A leucine juts from a helix of the anti-sigma factor antagonist of Desulfatirhabdium butyrativorans, at a site that mixes greasy side chains with serines and positive charges. This protein is our target, and a 77-residue helical minibinder is our starting point.

Target: MDILTETAAERTIGRLKGRMDTLTTKTFDQWFANQMEQSRTRLILDMSELVYISSSGLRSLLAAAKQIKAAGGTLVLCGLTGVVRQVFQLSGFFTIFQVVDDLDKALQATG

Starting binder: SEEEEEEEILRLLRRARRRRGAKRYNRISGALWAAYLGEDEDVAEAKARIRELLRDDPEDEEIFLRFLEVLERPEAQ

The two are predicted to dock like this:
């Protein structure tokens, strides 16, 4: 799993690539902790290159959502497709995460 | 497997969603996550909410409780 970090006008963008499962979700957890340590609490996760997410990945996203809420920040997800979109639908995550179609819309939603 | 258990739970959740329809399914999952992510949330509160909402449907109650338990399982070391 790879995460490319970009900054756009006080928003931090994490571009997730590969799989978010039991073996790889620690990469996300560490990346997220680093953003919190730097007080980067306006986050966009671009998930368009993420091809798989397990329950470990879902748990990490829930933990991130809790921390962002406690910090008074924002968390927007975008680019969900394929199996990942189906997992979000079945998990009920569309009821709690702000999900938009793509990065351009996520930048509009946080701008 | 742990992966096989997760796949089975997702299949069961998909079947429950088809049976109830998306609107009713999302009402249940939304209430679960509202309890889970609240200021004083814990797993017990989320489980209590599932039991309340699905009191008349023990099969679906079990599926949602199993899903929550998988999400709360600590990572193997």

All structures and outcomes here are computed rather than measured, so real binding may differ.

At the start, the binder's first helix meets target Ser55, Gln89 and that leucine, Leu90. Its second helix reaches from Leu90 across target Phe93, Ile96, Leu62 and Lys66, and its fourth lies by target Leu58 and Ser91. Each mutant is made from, and compared with, the best design so far: the incumbent.

## Glutamate 75 to tyrosine

Basically, changing glutamate 75 to tyrosine leaves predicted binding about where it was. Glu75, in a loop at the binder's tail, sits near another negative charge, target Asp29. Tyrosine removes that pairing and rests against target Lys26 and Ser56. The contacts look friendlier but bring no clear gain, so the incumbent stays.

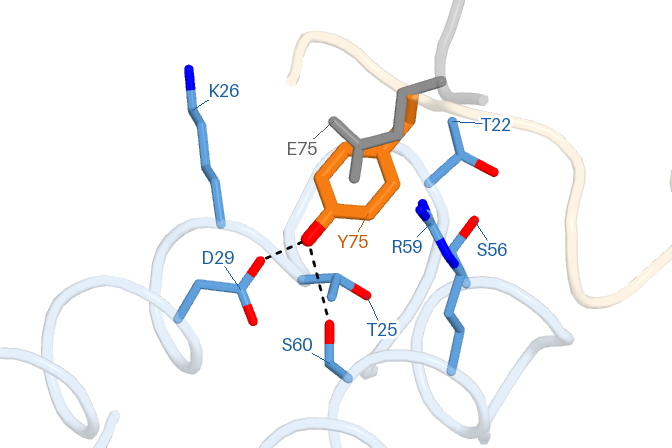
Glutamate 75 (gray) to tyrosine (orange), with target residues including Lys26, Asp29 and Ser56 in blue. In every panel, a dashed line is a polar contact in that particular model; the text counts only contacts that most of the models share.

## Positions 67 and 75

With phenylalanine 67 changed to leucine and glutamate 75 to glutamine, the mutant is predicted to perform worse than the incumbent. Phe67, on the fourth helix, presses against target Ser91, which the smaller leucine hardly reaches. Gln75 settles against target Ser56 and Arg59. Losing the ring is a plausible cost, though the two changes are not separated.

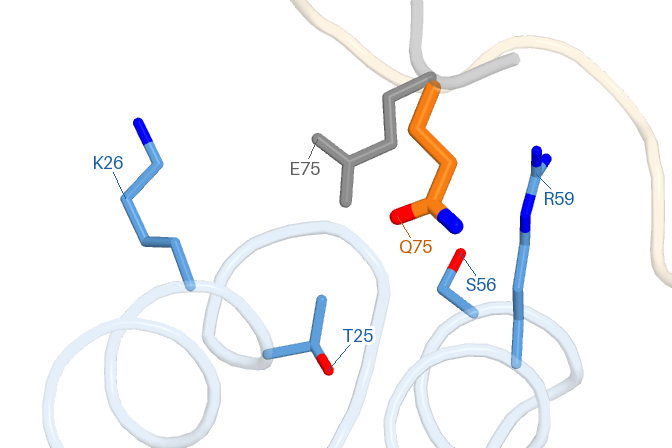
Glutamate 75 to glutamine, near target Lys26, Ser56 and Arg59.

## Tyrosine 25 to glutamate

Between the incumbent and the tyrosine 25 to glutamate mutant, the better predicted binder is the incumbent, by far. Tyr25, on the second helix, lies against target Leu90 and hydrogen-bonds to its backbone. With glutamate, the binder cannot be placed reliably. A charged carboxylate is probably a poor substitute for a ring beside a greasy leucine.

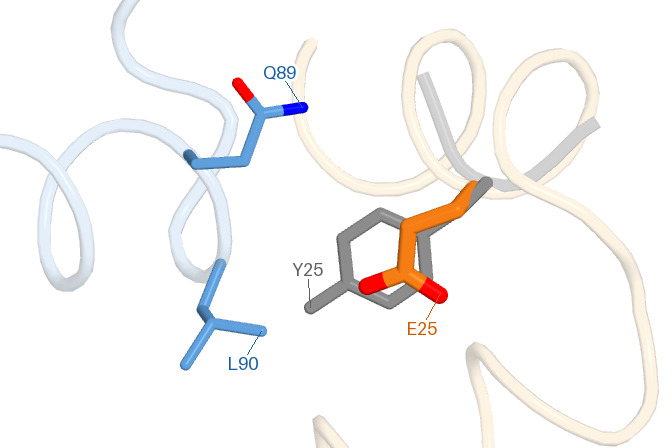
Tyrosine 25 to glutamate, beside target Gln89 and Leu90.

## Arginine 17 to glutamate

If we change arginine 17 to glutamate, the incumbent is expected to remain the better binder. Arg17 reaches from the first helix to target Gln89, whereas the shorter glutamate only grazes Leu90. Elsewhere, binder Glu75 gains a salt bridge to target Arg59, but binder Glu3 approaches the like-charged target Asp21. Lost packing and new repulsion may outweigh the bridge.

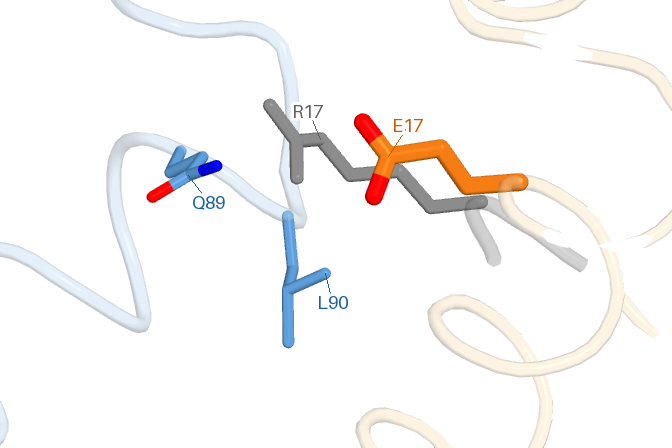
Arginine 17 to glutamate, with target Gln89 and Leu90.

## Positions 10 and 71

The mutant with leucine 10 changed to methionine and leucine 71 to glutamine is predicted to bind about as avidly as the incumbent. On the first helix, Met10 makes firmer contact with target Leu90. On the fourth, Gln71 loosens the packing against target Ser55 and Leu58 and loses a backbone hydrogen bond to Arg59. Gain and loss may cancel, and neither change is kept.

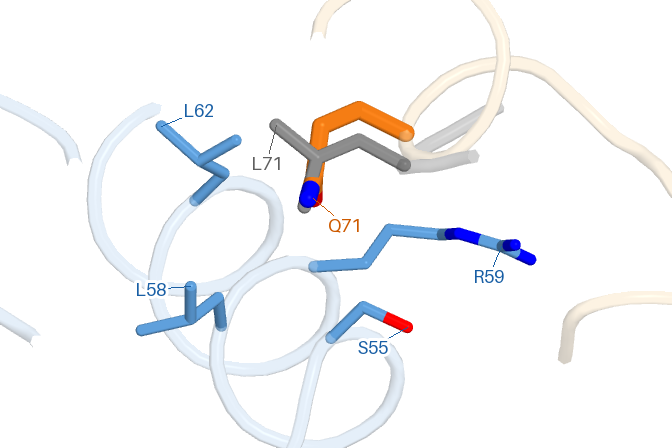
Leucine 71 to glutamine, among target Ser55, Leu58, Arg59 and Leu62.

## Positions 38 and 67

With glycine 38 changed to glutamine and phenylalanine 67 to tyrosine, modelled binding falls short of the incumbent's. Loop position 38 has no lasting target contact either way. Tyr67 still leans on target Ser91 and adds a hydrogen bond to it. The contacts don't explain the loss, though burying a hydroxyl or replacing a flexible glycine could carry a cost.

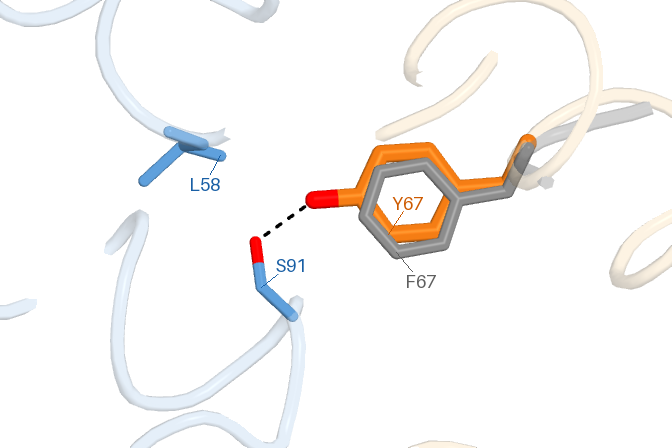
Phenylalanine 67 to tyrosine, next to target Leu58 and Ser91.

## Positions 34 and 63

Changing alanine 34 to arginine and isoleucine 63 to valine pushes predicted binding upward. These positions, on the second and fourth helices, make no stable target contact before or after, although binder Leu71 gains packing against target Arg59. The effect may be indirect, perhaps a shift in how the helices sit. Neither change can claim it alone, and both enter the new incumbent.

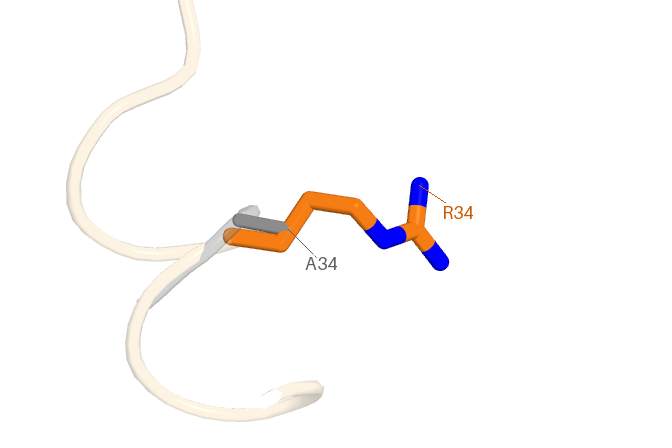
Alanine 34 to arginine, with no target residue near enough to show.

## Positions 3 and 10

Against the target, the mutant changing glutamate 3 to asparagine and leucine 10 to isoleucine is predicted to do worse than the incumbent. In the incumbent's first helix, Glu3 forms a salt bridge with target Arg19, and Leu10 now sits against Leu90. Neutral asparagine gives up the bridge, and isoleucine only brushes Leu90. Either loss could be responsible.

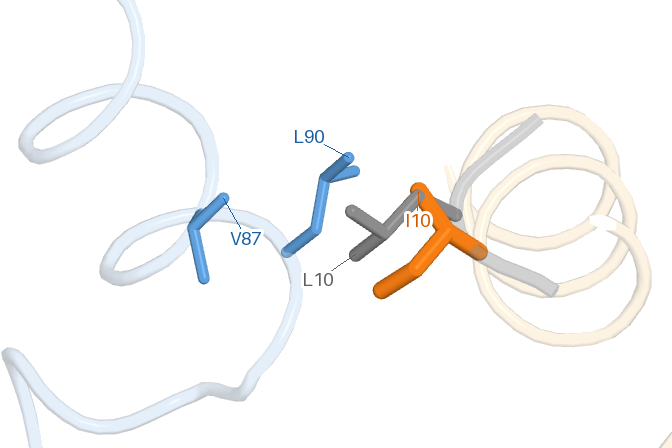
Leucine 10 to isoleucine, facing target Val87 and Leu90.

## Positions 17 and 36

Set the incumbent beside a mutant changing arginine 17 to glutamine and tyrosine 36 to leucine, and the incumbent is much the better predicted binder. Arg17 normally meets target Gln89, while Tyr36, on the second helix, spans target Leu62 and Lys66. Both replacements are shorter and may fail to reach, but the mutant yields no trustworthy bound structure in which to check.

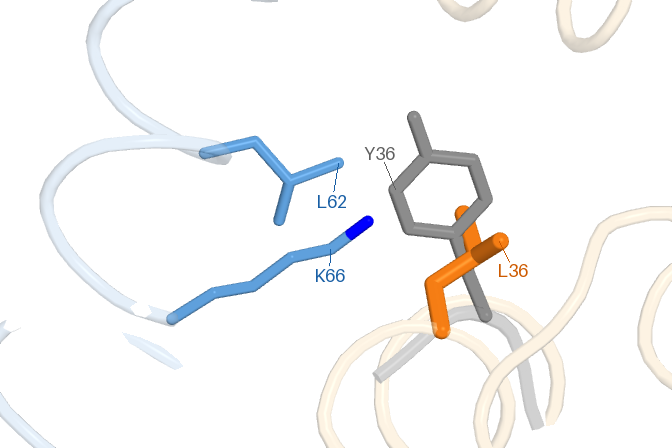
Tyrosine 36 to leucine, by target Leu62 and Lys66.

## Positions 2 and 36

If we change glutamate 2 to aspartate and tyrosine 36 to arginine, the incumbent is expected to keep its lead. Asp2, early in the first helix, loses a faint contact with target Thr22. Arg36 only skims target Leu62 and Lys66, and binder Phe67 leaves target Leu58, though contacts with Leu90 and Arg59 appear elsewhere. A ring plausibly suits a leucine and a lysine better than another positive charge does.

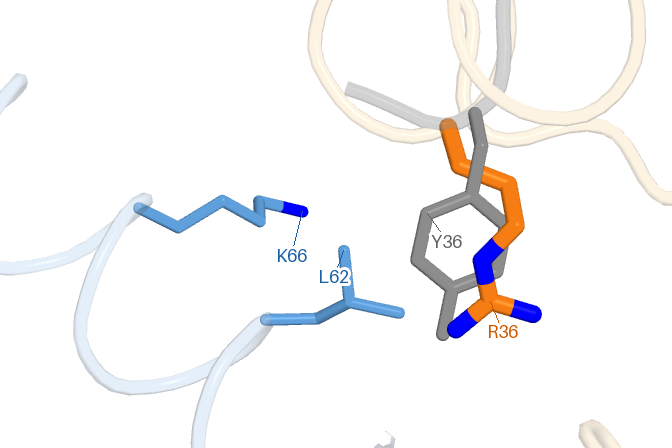
Tyrosine 36 to arginine, by target Leu62 and Lys66.

## Tyrosine 25 to phenylalanine

The binder with tyrosine 25 changed to phenylalanine is predicted to bind less avidly than the incumbent. This is a clean comparison, since only a hydroxyl is removed. The ring still covers target Leu90, but the hydrogen bond to its backbone is gone. Given the larger loss with glutamate, both ring and hydroxyl appear to contribute.

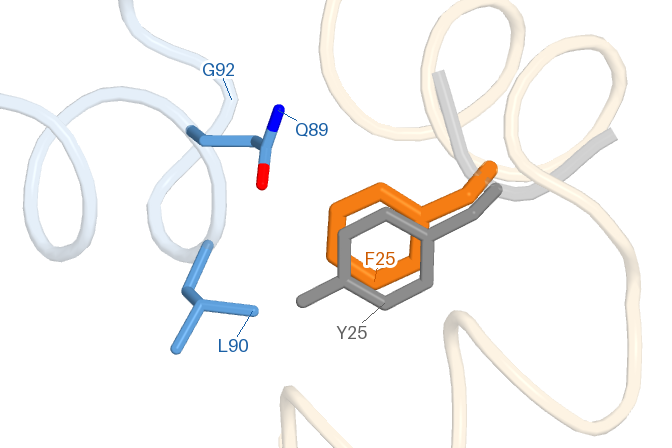
Tyrosine 25 to phenylalanine, with target Gln89, Leu90 and Gly92.

## Tryptophan 33 to leucine

In modelled binding, the tryptophan 33 to leucine mutant trails the incumbent by a wide margin. From the second helix, Trp33 nestles among target Leu62, Gly92, Phe93 and Ile96 and hydrogen-bonds to the Ser91 backbone. Leucine keeps much of that packing, but misses Leu62 and has no ring NH to donate. Binder Leu10, Phe67 and Leu71 also lose contacts, suggesting that tryptophan helps seat the wider interface.

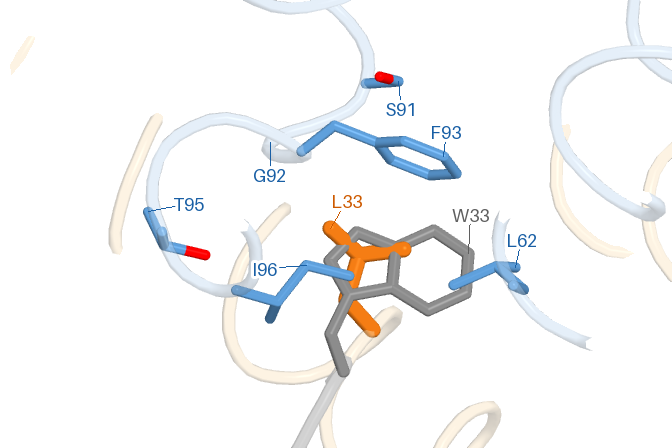
Tryptophan 33 to leucine, among target Leu62, Ser91, Phe93 and Ile96.

## Positions 10 and 13

Basically, changing leucine 10 to isoleucine and leucine 13 to methionine drives predicted binding sharply downward. Ile10 again pulls back from target Leu90, perhaps because it branches closer to the backbone. One helical turn along, Met13 sits at the fringe of Leu90, as leucine did, and also grazes target Ser91. These modest shifts don't account for so large a drop.

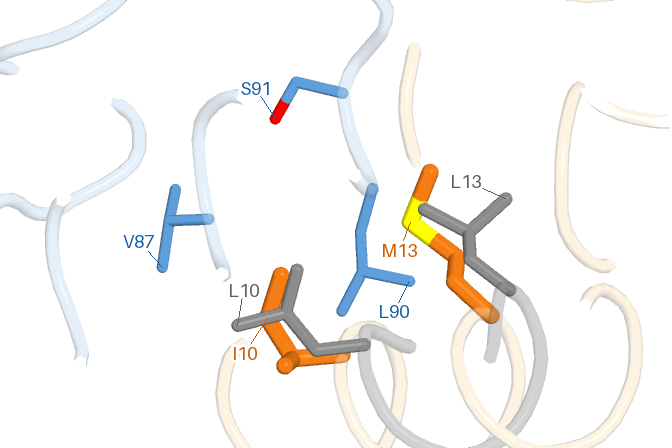
Leucine 10 to isoleucine and leucine 13 to methionine, near target Val87, Leu90 and Ser91.

## Positions 13 and 14

With leucine 13 changed to phenylalanine and arginine 14 to tyrosine, the mutant is predicted to perform far worse than the incumbent. Before the changes, Arg14 lies along target Leu90 and Leu13 touches it lightly. Afterward, no dependable binding arrangement emerges. Two bulky rings may crowd this face of the first helix, but that is a guess.

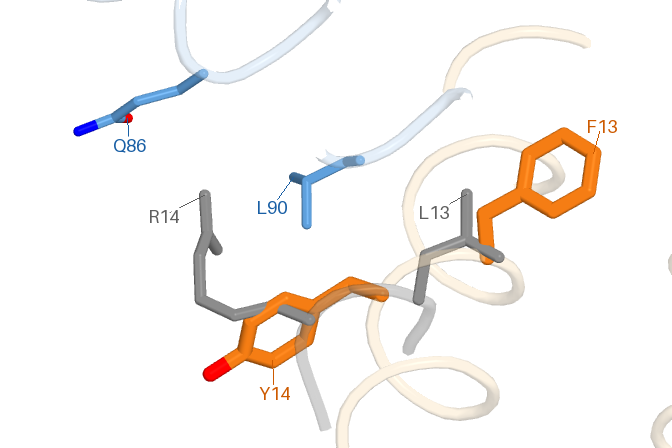
Leucine 13 to phenylalanine and arginine 14 to tyrosine, near target Gln86 and Leu90.

## Positions 71 and 75

Between the incumbent and a mutant changing leucine 71 to isoleucine and glutamate 75 to glutamine, the better predicted binder is the mutant. Ile71 keeps contact with target Leu58 and Arg59 while trading Leu62 for Ser55. Gln75 drops the negative charge near target Asp29 and rests on Ser56. Removing that charge brought no gain in earlier mutants, so isoleucine's fit, or the combination, may matter. Both changes carry forward.

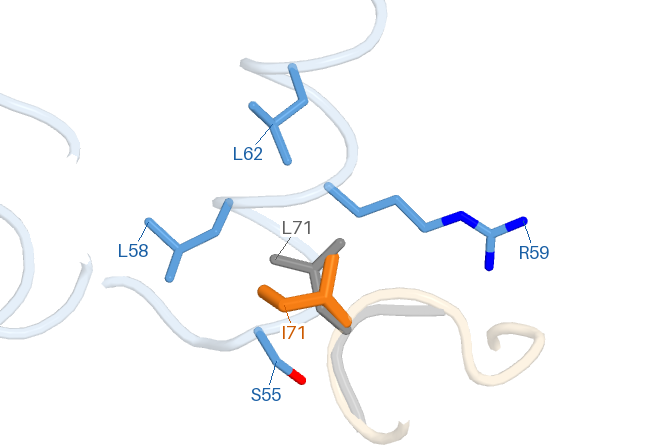
Leucine 71 to isoleucine, among target Ser55, Leu58, Arg59 and Leu62.

## Glutamate 6 to aspartate

If we change glutamate 6 to aspartate, the incumbent is expected to be outperformed. Either acid sits against target Ser55 and hydrogen-bonds to its side chain and backbone. The difference appears nearby, where binder Glu2 gains packing and hydrogen bonds with target Thr22. The shorter side chain may draw the first helix closer. This mutant becomes the incumbent.

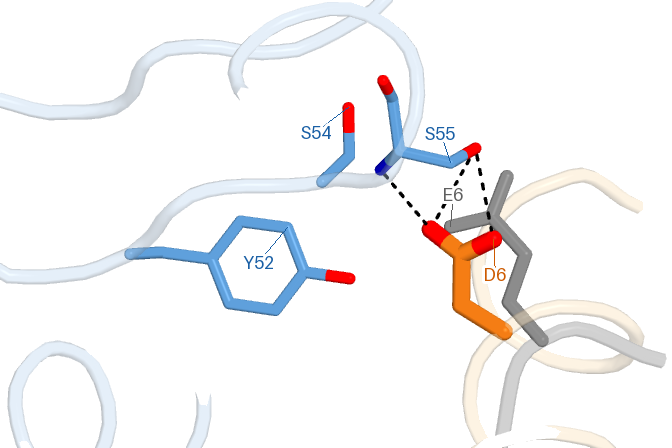
Glutamate 6 to aspartate, with target Tyr52, Ser54 and Ser55.

## Leucine 32 to alanine

The binder with leucine 32 changed to alanine is predicted to bind less avidly than the incumbent. Neither side chain holds a contact with the target, yet binder Asp42 loses its salt bridge to target Lys66, while binder Glu3 picks up target Tyr52. Leu32 may brace the binder's own fold from the second helix, keeping other residues in position.

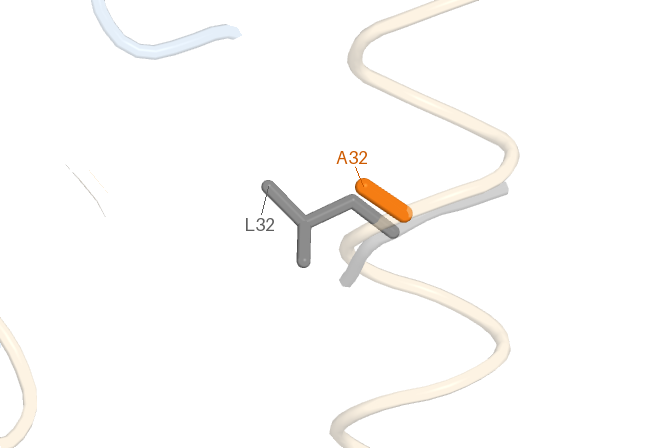
Leucine 32 to alanine, with no target residue close enough to draw.

## Positions 33 and 41

With tryptophan 33 changed to leucine and glutamate 41 to methionine, computed binding falls far below the incumbent's. Loop position 41 has no persistent target contact in either form. Leu33 again loses target Leu62 and the bond to Ser91, and contacts with target Thr22, Thr95 and Lys66 slip elsewhere. Since removing tryptophan alone was already very costly, it is the likely cause.

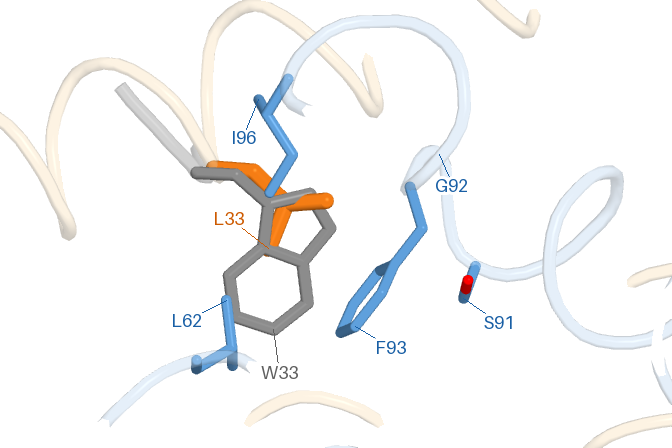
Tryptophan 33 to leucine, with target Leu62, Ser91, Gly92, Phe93 and Ile96.

## What the predictions favor

The best design changes glutamate 6 to aspartate, alanine 34 to arginine, isoleucine 63 to valine, leucine 71 to isoleucine and glutamate 75 to glutamine. It is predicted to bind far better than the start, with a confidently modelled interface.

Final binder: SEEEEDEEILRLLRRARRRRGAKRYNRISGALWRAYLGEDEDVAEAKARIRELLRDDPEDEEVFLRFLEVIERPQAQ

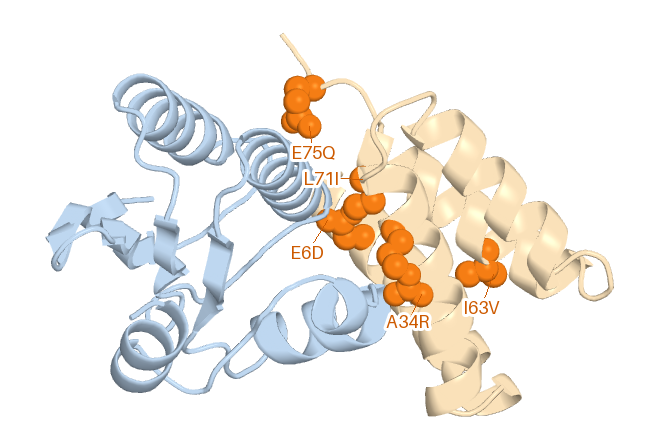
The final complex, with the target pale blue, the binder pale orange and the changed side chains as orange spheres.

The predictions favor an aromatic face on the binder's second helix. Trp33 fills the patch around target Leu62, Phe93 and Ile96, Tyr25 covers Leu90, and each hydrogen-bonds to the target's backbone. Tyr36 also seems worth keeping, though it was never changed alone. From the first helix, Leu10, Arg14 and Arg17 supply packing around target Leu90 and Gln89.

Around that core, the predictions favor a short acid at binder position 6 for target Ser55, with Glu2 reaching Thr22 and the nearby serines. They also favor isoleucine at 71 paired with neutral glutamine at 75, and the indirect pair of Arg34 and Val63. They warn against shrinking Trp33, removing Tyr25's hydroxyl, putting acids at 17 or 25, and trimming Leu32. Less certainly, since these changes came in pairs, they discourage isoleucine at 10, rings at 13 and 14, and replacing Phe67.